# Editing a helical minibinder against a Chromatiaceae plasmid-related protein

A histidine stood out from one of the target's helices, with the binder's aromatic side chains gathered around it. That histidine belonged to a plasmid-related protein from Chromatiaceae, and the binder was a 76-residue minibinder. All structures and binding effects described here were predicted by computation, and experiments might tell a different story.

The target sequence: MPLEETAPDPVMPSVVTAAATRARQPYRHSRPVFDLRVRIQSEYARRLLRDREFRPAMHALYGIEVILHLVSDDDEAEQVETLIRARLEGLADELQREIARVQILLADRGLDKTRPRYTHPITATVHVASPAIALYANLIQELDRLLMGLDTLWLSGLLPSKERLAVAMRWRHRIGGAGQEFIGLHRRAYAAAERRGQRAAVDAAAREVVSVPEEEVLETDASDEDPPPADEPA

The starting binder: MTEKEKLEMKREKMRGIIAQNREYTRVVSKEYREDIKNSKDPEERKDLEEEYEEFKKTQGVLLALLLEKLERLEKM

Structure prediction before any mutation:
């Protein structure tokens, strides 16, 4: 039986202490998440990772997953999840075919194990809360792999600079475009879900999220207990 | 599986989704605050602050709807 507690406001010790006492034994659900470190070396994959829409696209993929559990029966949710997955896997399959073609060209010229060094690699941490997030982040890693192969061909005099750039720009547009599609889908799904929900409850929950910063004041605090268990009086 | 057991499984699934939503919001909010704090470009900081406010609003709505659905499941 799960146990949950919360401690809402940090700055008034006697009141907070009483609330924290009731909330100091919150049940903490164990849930699967993982942090995926994404290291990107090529310039155009770096630009995609730094695009202002990259993080919002990932949040959109997460938000769609949540909304599906809110508004759909299991069959409808599975259908939408399948469409999103098919979209992402379609892009990944095409990328992998292009990578394979480039690897054949490299092998034909004895360059299949040759990789350039890059002067400004970047690392980002992706918080994977759904499979779609991992799939989307992997597209950027696969693009980086493709572009590194194209850079090897270019530096070896086997690929014109114009053709190399055209491939990089096309894929940045395609992957960024998919992200924009997910942001749009999420926006429409969110608006539909909000219309079904209670306005007052929505406003109260939004205020709760705004108060998240007080958890950061005590990074190792002893009062970070979750909500009390279901059978607890509070 | 009985109807009682099916209903309790739905409740437990929803509790897990709610807990995941709270943790995702906490972690991503921390990331936004760090990026805003470390930004040295006023225009970049403004963009990050707007993005963070939209994220907080969106997560608040989703949490409220999740809690409402759990409440309905518990009344069945």
């Amino acid at each position: 039986m799960p146990l949950e507690e919360t401690a809402p406001d940090p700055v008034m010790p006697s009141v907070v202490t009483a609330a924290a006492t009731r909330a100091r034994q919150p049940y903490r659900h164990s849930r699967p998440v993982f942090d995926l470190r994404v290291r990107i070396q090529s310039e155009y994959a770096r630009r995609l990772l730094r695009d202002r829409e990259f993080r919002p696209a990932m949040h959109a993929l997460y938000g769609i997953e949540v909304i599906l559990h809110l508004v759909s029966d299991d069959d409808e949710a599975e259908q939408v999840e399948t469409l999103i997955r098919a979209r992402l896997e379609g892009l990944a399959d095409e990328l992998q075919r292009e990578i394979a073609r480039v690897q054949i060209l490299l092998a034909d010229r004895g360059l299949d194990k040759t990789r350039p060094r890059y002067t400004h690699p970047i690392t980002a941490t992706v918080h994977v809360a759904s499979p779609a997030i991992a799939l989307y982040a992997n597209l950027i890693q696969e693009l980086d792999r493709l572009l590194m192969g194209l850079d090897t061909l270019w530096l070896s005099g086997l690929l014109p600079s114009k053709e190399r750039l055209a491939v990089a720009m096309r894929w940045r547009h395609r992957i960024g475009g998919a992200g924009q599609e997910f942001i749009g889908l999420h926006r429409r799904a969110y608006a539909a879900a909000e219309r079904r929900g209670q306005r007052a409850a929505v406003d109260a929950a939004a205020r709760e999220v705004v108060s998240v910063p007080e958890e950061e004041v005590l990074e190792t605090d002893a009062s970070d207990e979750d909500p009390p268990p279901a059978d607890e009086p509070a | 599986m009985t109807e009682k057991e099916k209903l309790e499984m739905k409740r437990e699934k929803m509790r897990g989704i709610i807990a995941q939503n709270r943790e995702y919001t906490r972690v991503v909010s921390k990331e936004y605050r760090e990026d805003i704090k470390n930004s040295k470009d006023p225009e970049e900081r403004k963009d990050l602050e707007e993005e963070y406010e939209e994220f907080k609003k969106t997560q608040g709505v989703l949490l409220a709807l999740l809690l409402e659905k759990l409440e309905r499941l518990e009344k069945m």

The histidine was target H59, and the aromatics were binder Y24, Y32 and F55. The binder's first helix also met target R31, Y62, H127 and A129, while its second lay against a largely hydrophobic surface formed by target V66, I67, L70 and Y190. Acidic binder residues paired with target R52 and R55. A script chose the edits, and each trial was built on and compared with the running best, initially this starting design.

## 1. D47Y

Binder D47, on the second helix, lay against target R52 and formed a salt bridge with it. With tyrosine there, the design ranked about the same, so the running best stood. The tyrosine rested on R52 and hydrogen-bonded to its backbone, while the binder shifted and lost contact with target H29 and A193. Gains and losses may have cancelled.

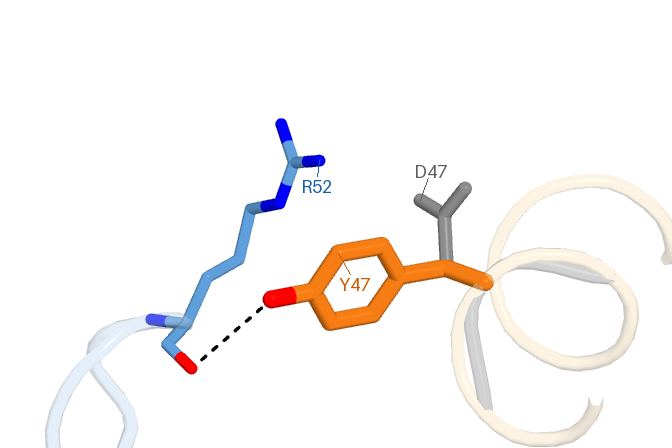
D47Y beside target R52, with the old binder overlaid on the new pose, the old side chain gray, the new one orange and the target blue. Throughout, dashed lines are the polar contacts of just the one model drawn; the description keeps to bonds found in a majority of the models.

## 2. G60A

Binder G60, further along that helix, had no consistent partner on the target. Alanine was predicted to be tolerated, with no real gain, and was not kept. It reached target A205 and A206, and further contacts appeared, including a salt bridge from binder E23 to target R28. So a more extensive interface did not automatically rank better.

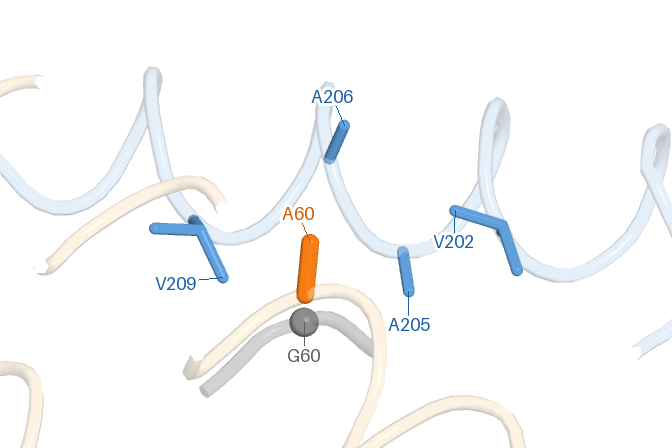
G60A with target V202, A205, A206 and V209.

## 3. Q20M+E68H

Binder Q20, on the first helix, hydrogen-bonded to the backbone of target A129, while E68, on the second, only grazed target G197. The pair scored below the running best and was dropped. In a shifted pose, M20 leaned on target R31 and Y62, and H68 brushed target A200 and A201. Methionine's inability to replace the hydrogen bond was a plausible cause, although neither edit was tested alone.

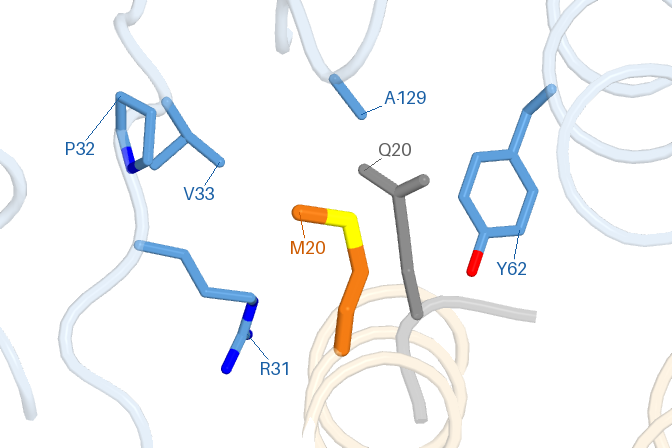
Q20M among target R31, P32, V33, Y62 and A129.

## 4. D35E+D47N

Here both binder residues held salt bridges: D35, on the first helix, with target R55, and D47 with target R52. The ranking hardly moved, and neither edit was retained. The longer E35 still paired with R55, whereas the neutral N47 kept only a glancing contact with R52. Once again, the charge at position 47 seemed dispensable.

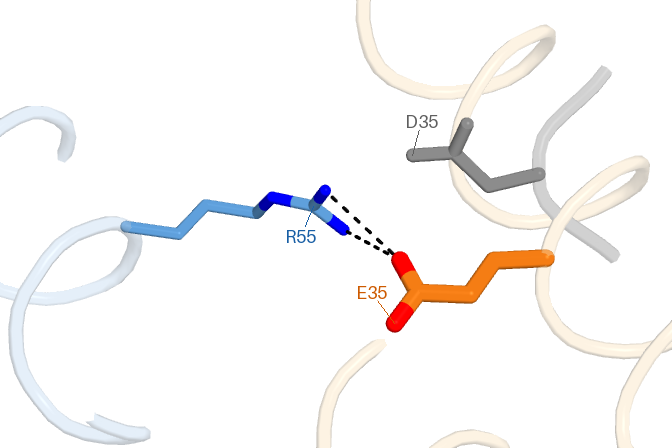
D35E next to target R55.

## 5. K30E+E31Q

On the binder's first helix, K30 made no lasting target contact, and E31 skimmed target R55, T125 and H127. This variant scored level with the running best, which stayed in place. E30 remained unengaged, and Q31 hydrogen-bonded to the backbone of T125. The binder also moved, losing the packing of its D47 against target R52, which perhaps offset the new bond.

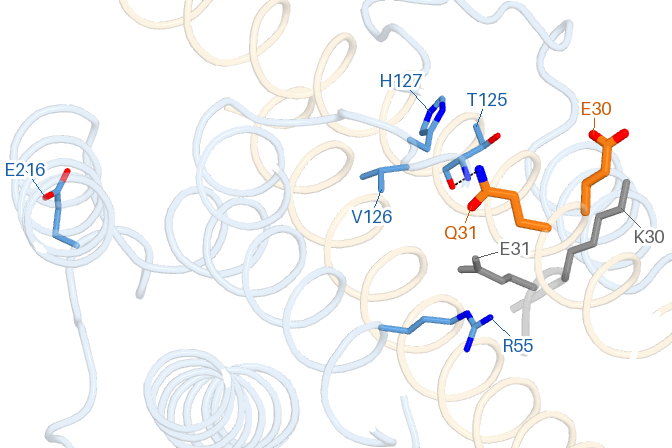
K30E+E31Q with target R55, T125, V126, H127 and E216.

## 6. E23L+P42E

Binder E23, on the first helix, lay along target R31 in a salt bridge, while P42, on the second, had no stable target contact. The edited design was predicted to bind more tightly, and both edits entered the running best.

L23 now settled against target V33, and E42 still had no partner. As the pose adjusted, binder E51 gained a salt bridge to target R55, and binder A19 left target H29. Leucine against valine may have been worth more than an ion pair competing with water. But replacing a proline could also have altered the second helix, so the credit could not be divided.

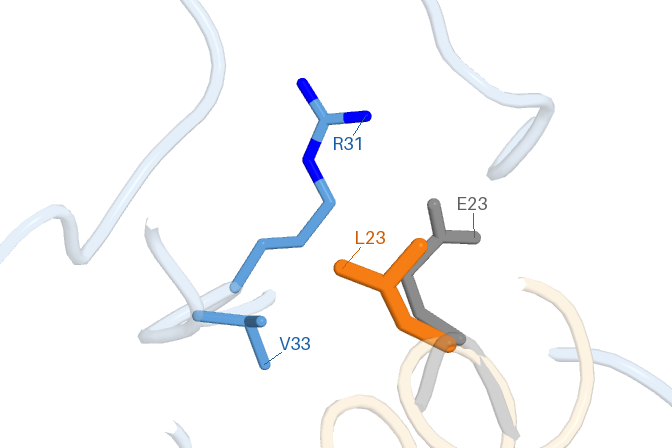
E23L near target R31 and V33, with the old binder overlaid on the new pose.

## 7. D47V

Binder D47, still salt-bridged to target R52, was changed this time to valine. The edit was predicted to be tolerated, without benefit, and was set aside. Valine stayed against R52, while the binder shifted and its E51 lost the bridge to target R55. Very different side chains had now ranked alike here, suggesting a permissive position.

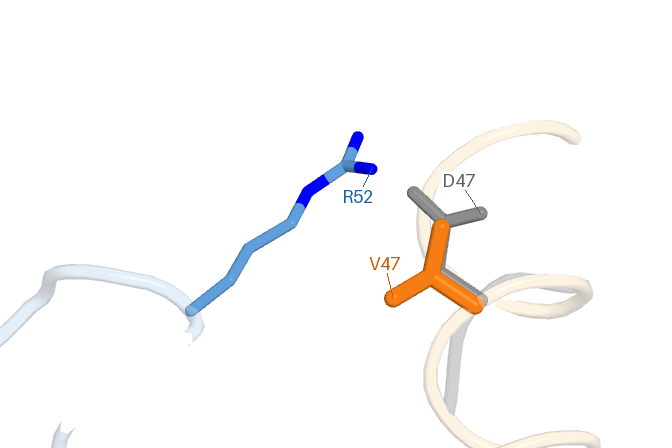
D47V beside target R52, with the old binder superimposed on the new pose.

## 8. Y24Q+Y32H

These first-helix tyrosines both hydrogen-bonded to target H59. Binder Y24 also rested on target Y62, H127 and A129, and Y32 on target R55 and H59. Replacing them was predicted to be severely damaging, and the running best kept both.

Q24 bonded to the backbone of H59 and still touched Y62, but H32 had no steady hold on the target. The binder moved, and although contacts formed elsewhere, its Q20 and N21 lost hydrogen bonds. The large rings had probably helped seat the whole helix, though their separate contributions remained unknown.

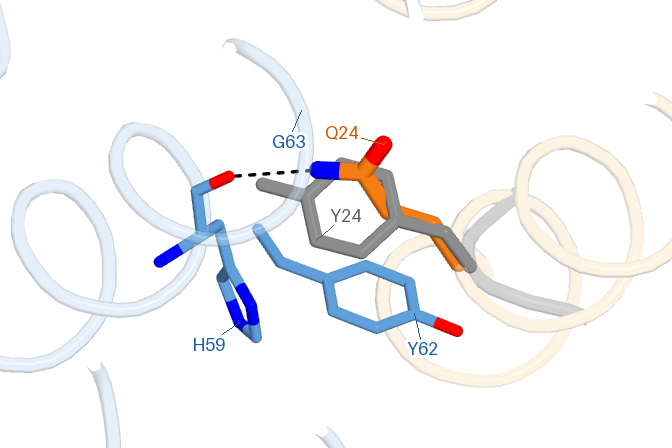
Y24Q with target H59, Y62 and G63, the old binder overlaid on the new pose.

## 9. R22K

Binder R22, on the first helix, had no regular contact with the target. Lysine ranked about equally and was not adopted. It found no partner either, and a shift in pose separated binder E51 from target R55. Exchanging one positive side chain for another outside the interface presumably mattered little.

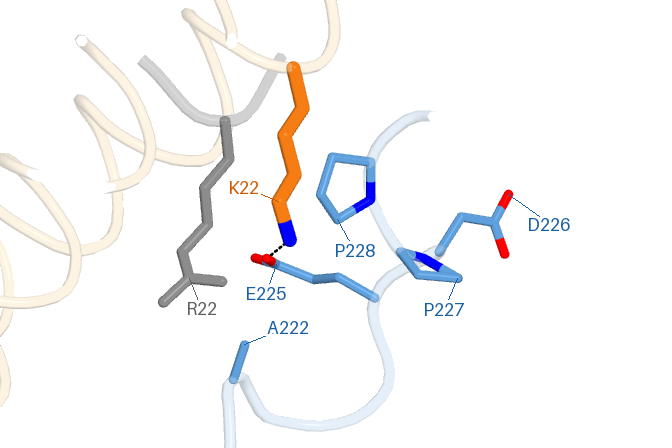
R22K with target A222, E225, D226, P227 and P228.

## 10. T58V

On the second helix, binder T58 sat against target Y190. Valine scored above the running best and was carried forward. The pose shifted, but the side chain's partner was still Y190. The edit preserved the branched shape while exchanging a hydroxyl for a methyl, which likely suited the aromatic ring better and avoided the cost of taking a polar group out of water.

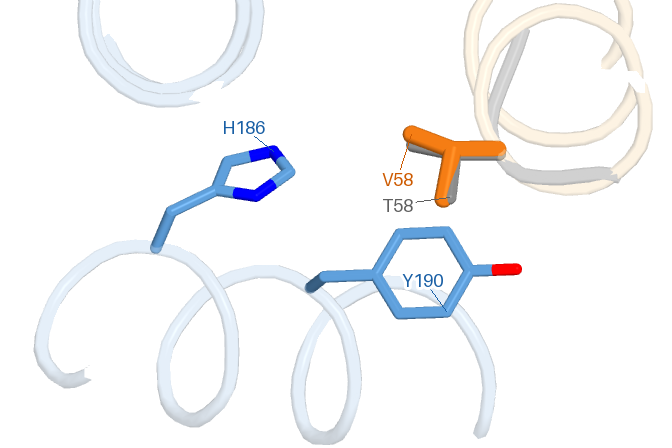
T58V near target H186 and Y190, with the old binder superimposed on the new pose.

## 11. N21R

Binder N21, on the first helix, hydrogen-bonded to target Y62. With arginine, the design ranked far worse and was discarded. The binder could no longer be placed reliably, so there were no new contacts to interpret. One possibility was that the long, charged side chain could not fit where a compact amide had.

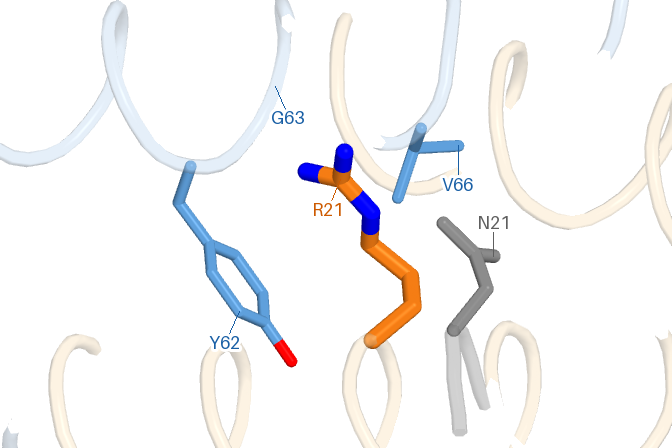
N21R with target Y62, G63 and V66.

## 12. V28N

Binder V28, also on the first helix, nestled against target H59 and H127. Asparagine was predicted to be advantageous and joined the running best. N28 kept the contact with H59 but not H127, and in the adjusted pose binder Y24 gained packing against H59. Since no hydrogen bond appeared between the amide and the target, the benefit may have come indirectly, through a better fit around the histidine.

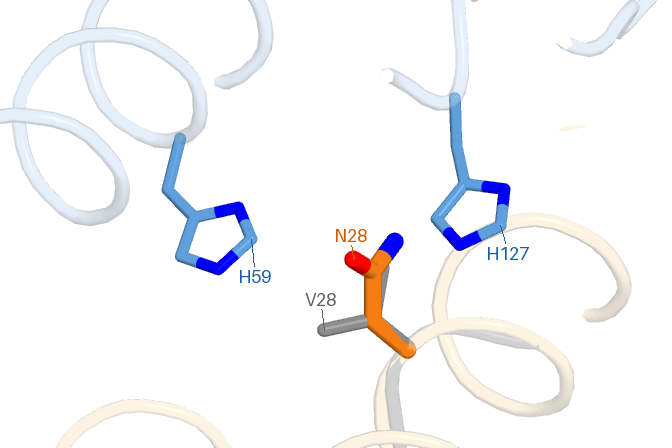
V28N beside target H59 and H127, with the old binder overlaid on the new pose.

## 13. N28K

The newly installed binder N28, resting on target H59, was then changed to lysine. This design was predicted to bind much more weakly, so asparagine stayed. The pose shifted, yet K28 still touched H59, and the contacts alone did not explain the drop. Compared with both valine and asparagine, lysine brought extra length and a positive charge, either of which might have been unwelcome there.

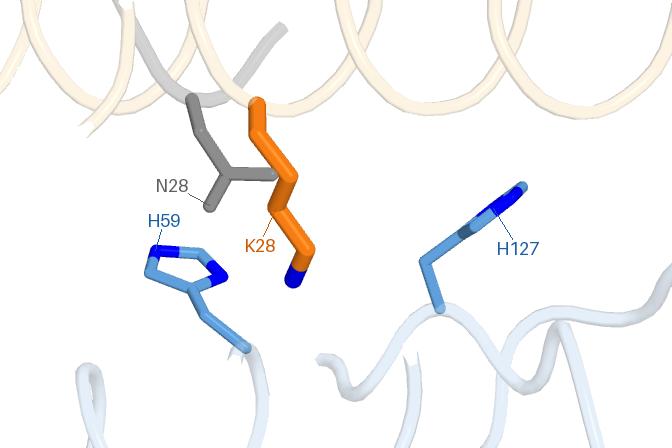
N28K beside target H59 and H127.

## 14. L66F

Binder L66, on the second helix, made hydrophobic contact with target V66 and L70. Phenylalanine ranked worse and was not retained. It met the same residues, while the binder shifted and its Q20 gained a hydrogen bond to target R31. With hydrophobic character preserved, shape was the likelier problem: a broad, rigid ring may have fitted less well than leucine.

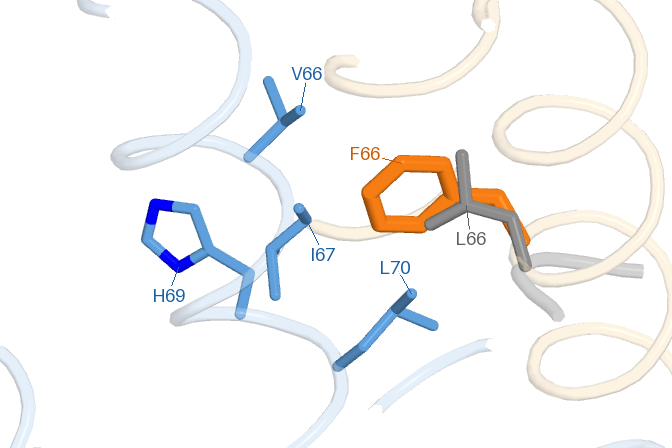
L66F among target V66, I67, H69 and L70.

## 15. R33E

Binder R33, on the first helix, made only faint contact with target E225. Reversing its charge left the ranking essentially unchanged, and the running best stood. In a shifted pose, E33 just brushed target M1 and P2. Such marginal encounters near the ends of the target chain probably contributed little with either charge.

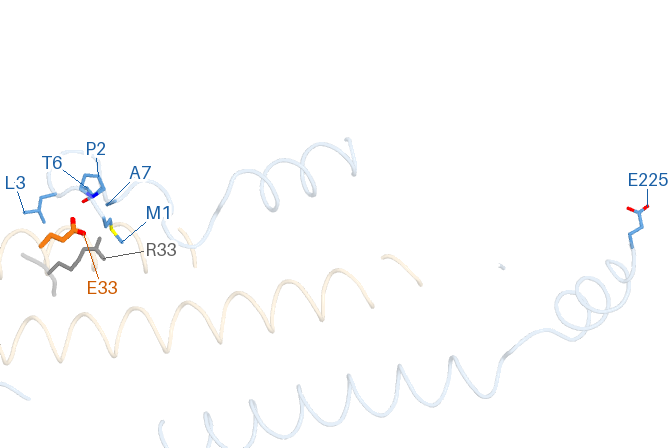
R33E with target M1, P2, L3, T6, A7 and E225.

## 16. L66H

Binder L66, still against target V66 and L70, was replaced by histidine. The result scored far below the running best and was rejected. H66 kept both partners and hydrogen-bonded to the backbone of target V66. As the pose changed, binder K13 and G16 gained hydrogen bonds to target H69 and R31, respectively, while binder K69 lost its bond to the H69 backbone. The new bonds apparently could not repay placing a polar ring on a hydrophobic patch.

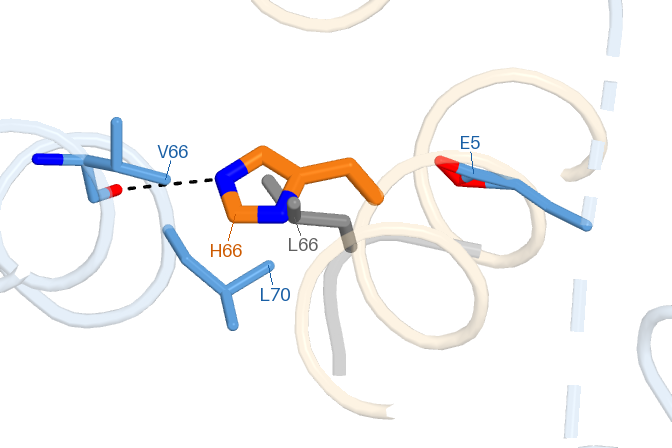
L66H with target E5, V66 and L70.

## The final design and the target's preferences

The overall best carried E23L+V28N+P42E+T58V. It ranked far better than the starting design, and its interface was predicted with confidence.

The final sequence: MTEKEKLEMKREKMRGIIAQNRLYTRVNSKEYREDIKNSKDEEERKDLEEEYEEFKKVQGVLLALLLEKLERLEKM

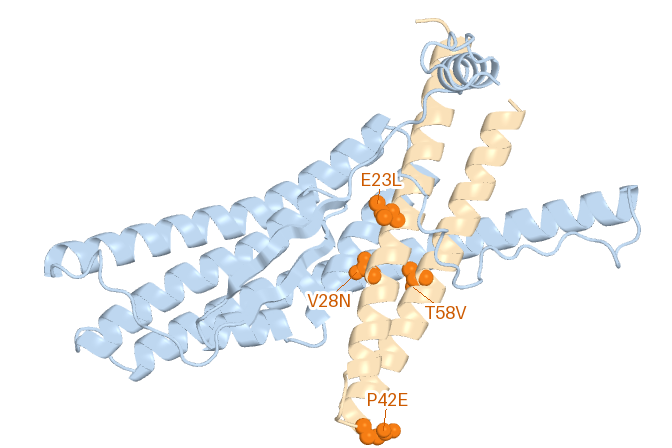
The whole final complex, with the target pale blue, the binder pale orange and the side chains that differ from the start as orange spheres.

So what did this target want? On the binder's first helix, the predictions favored keeping Y24 and Y32 together around target H59, with a compact, neutral residue at 28, where asparagine did best. They also favored N21 bonding to target Y62. Glutamine at 20 against the target backbone and leucine at 23 against target V33 looked useful, though that evidence came from paired edits.

On the second helix, the predictions favored aliphatic side chains: valine at 58 against target Y190, and leucine at 66 against target V66 and L70. Binder V61, L62 and L65 completed that surface but were never varied. Acidic side chains faced target R55, while binder positions 22, 33 and 47 accepted the replacements tried.

What the predictions argued against was a long, positive side chain at binder position 21 or 28, the joint loss of the tyrosines at 24 and 32, and a ring at 66, especially a polar one.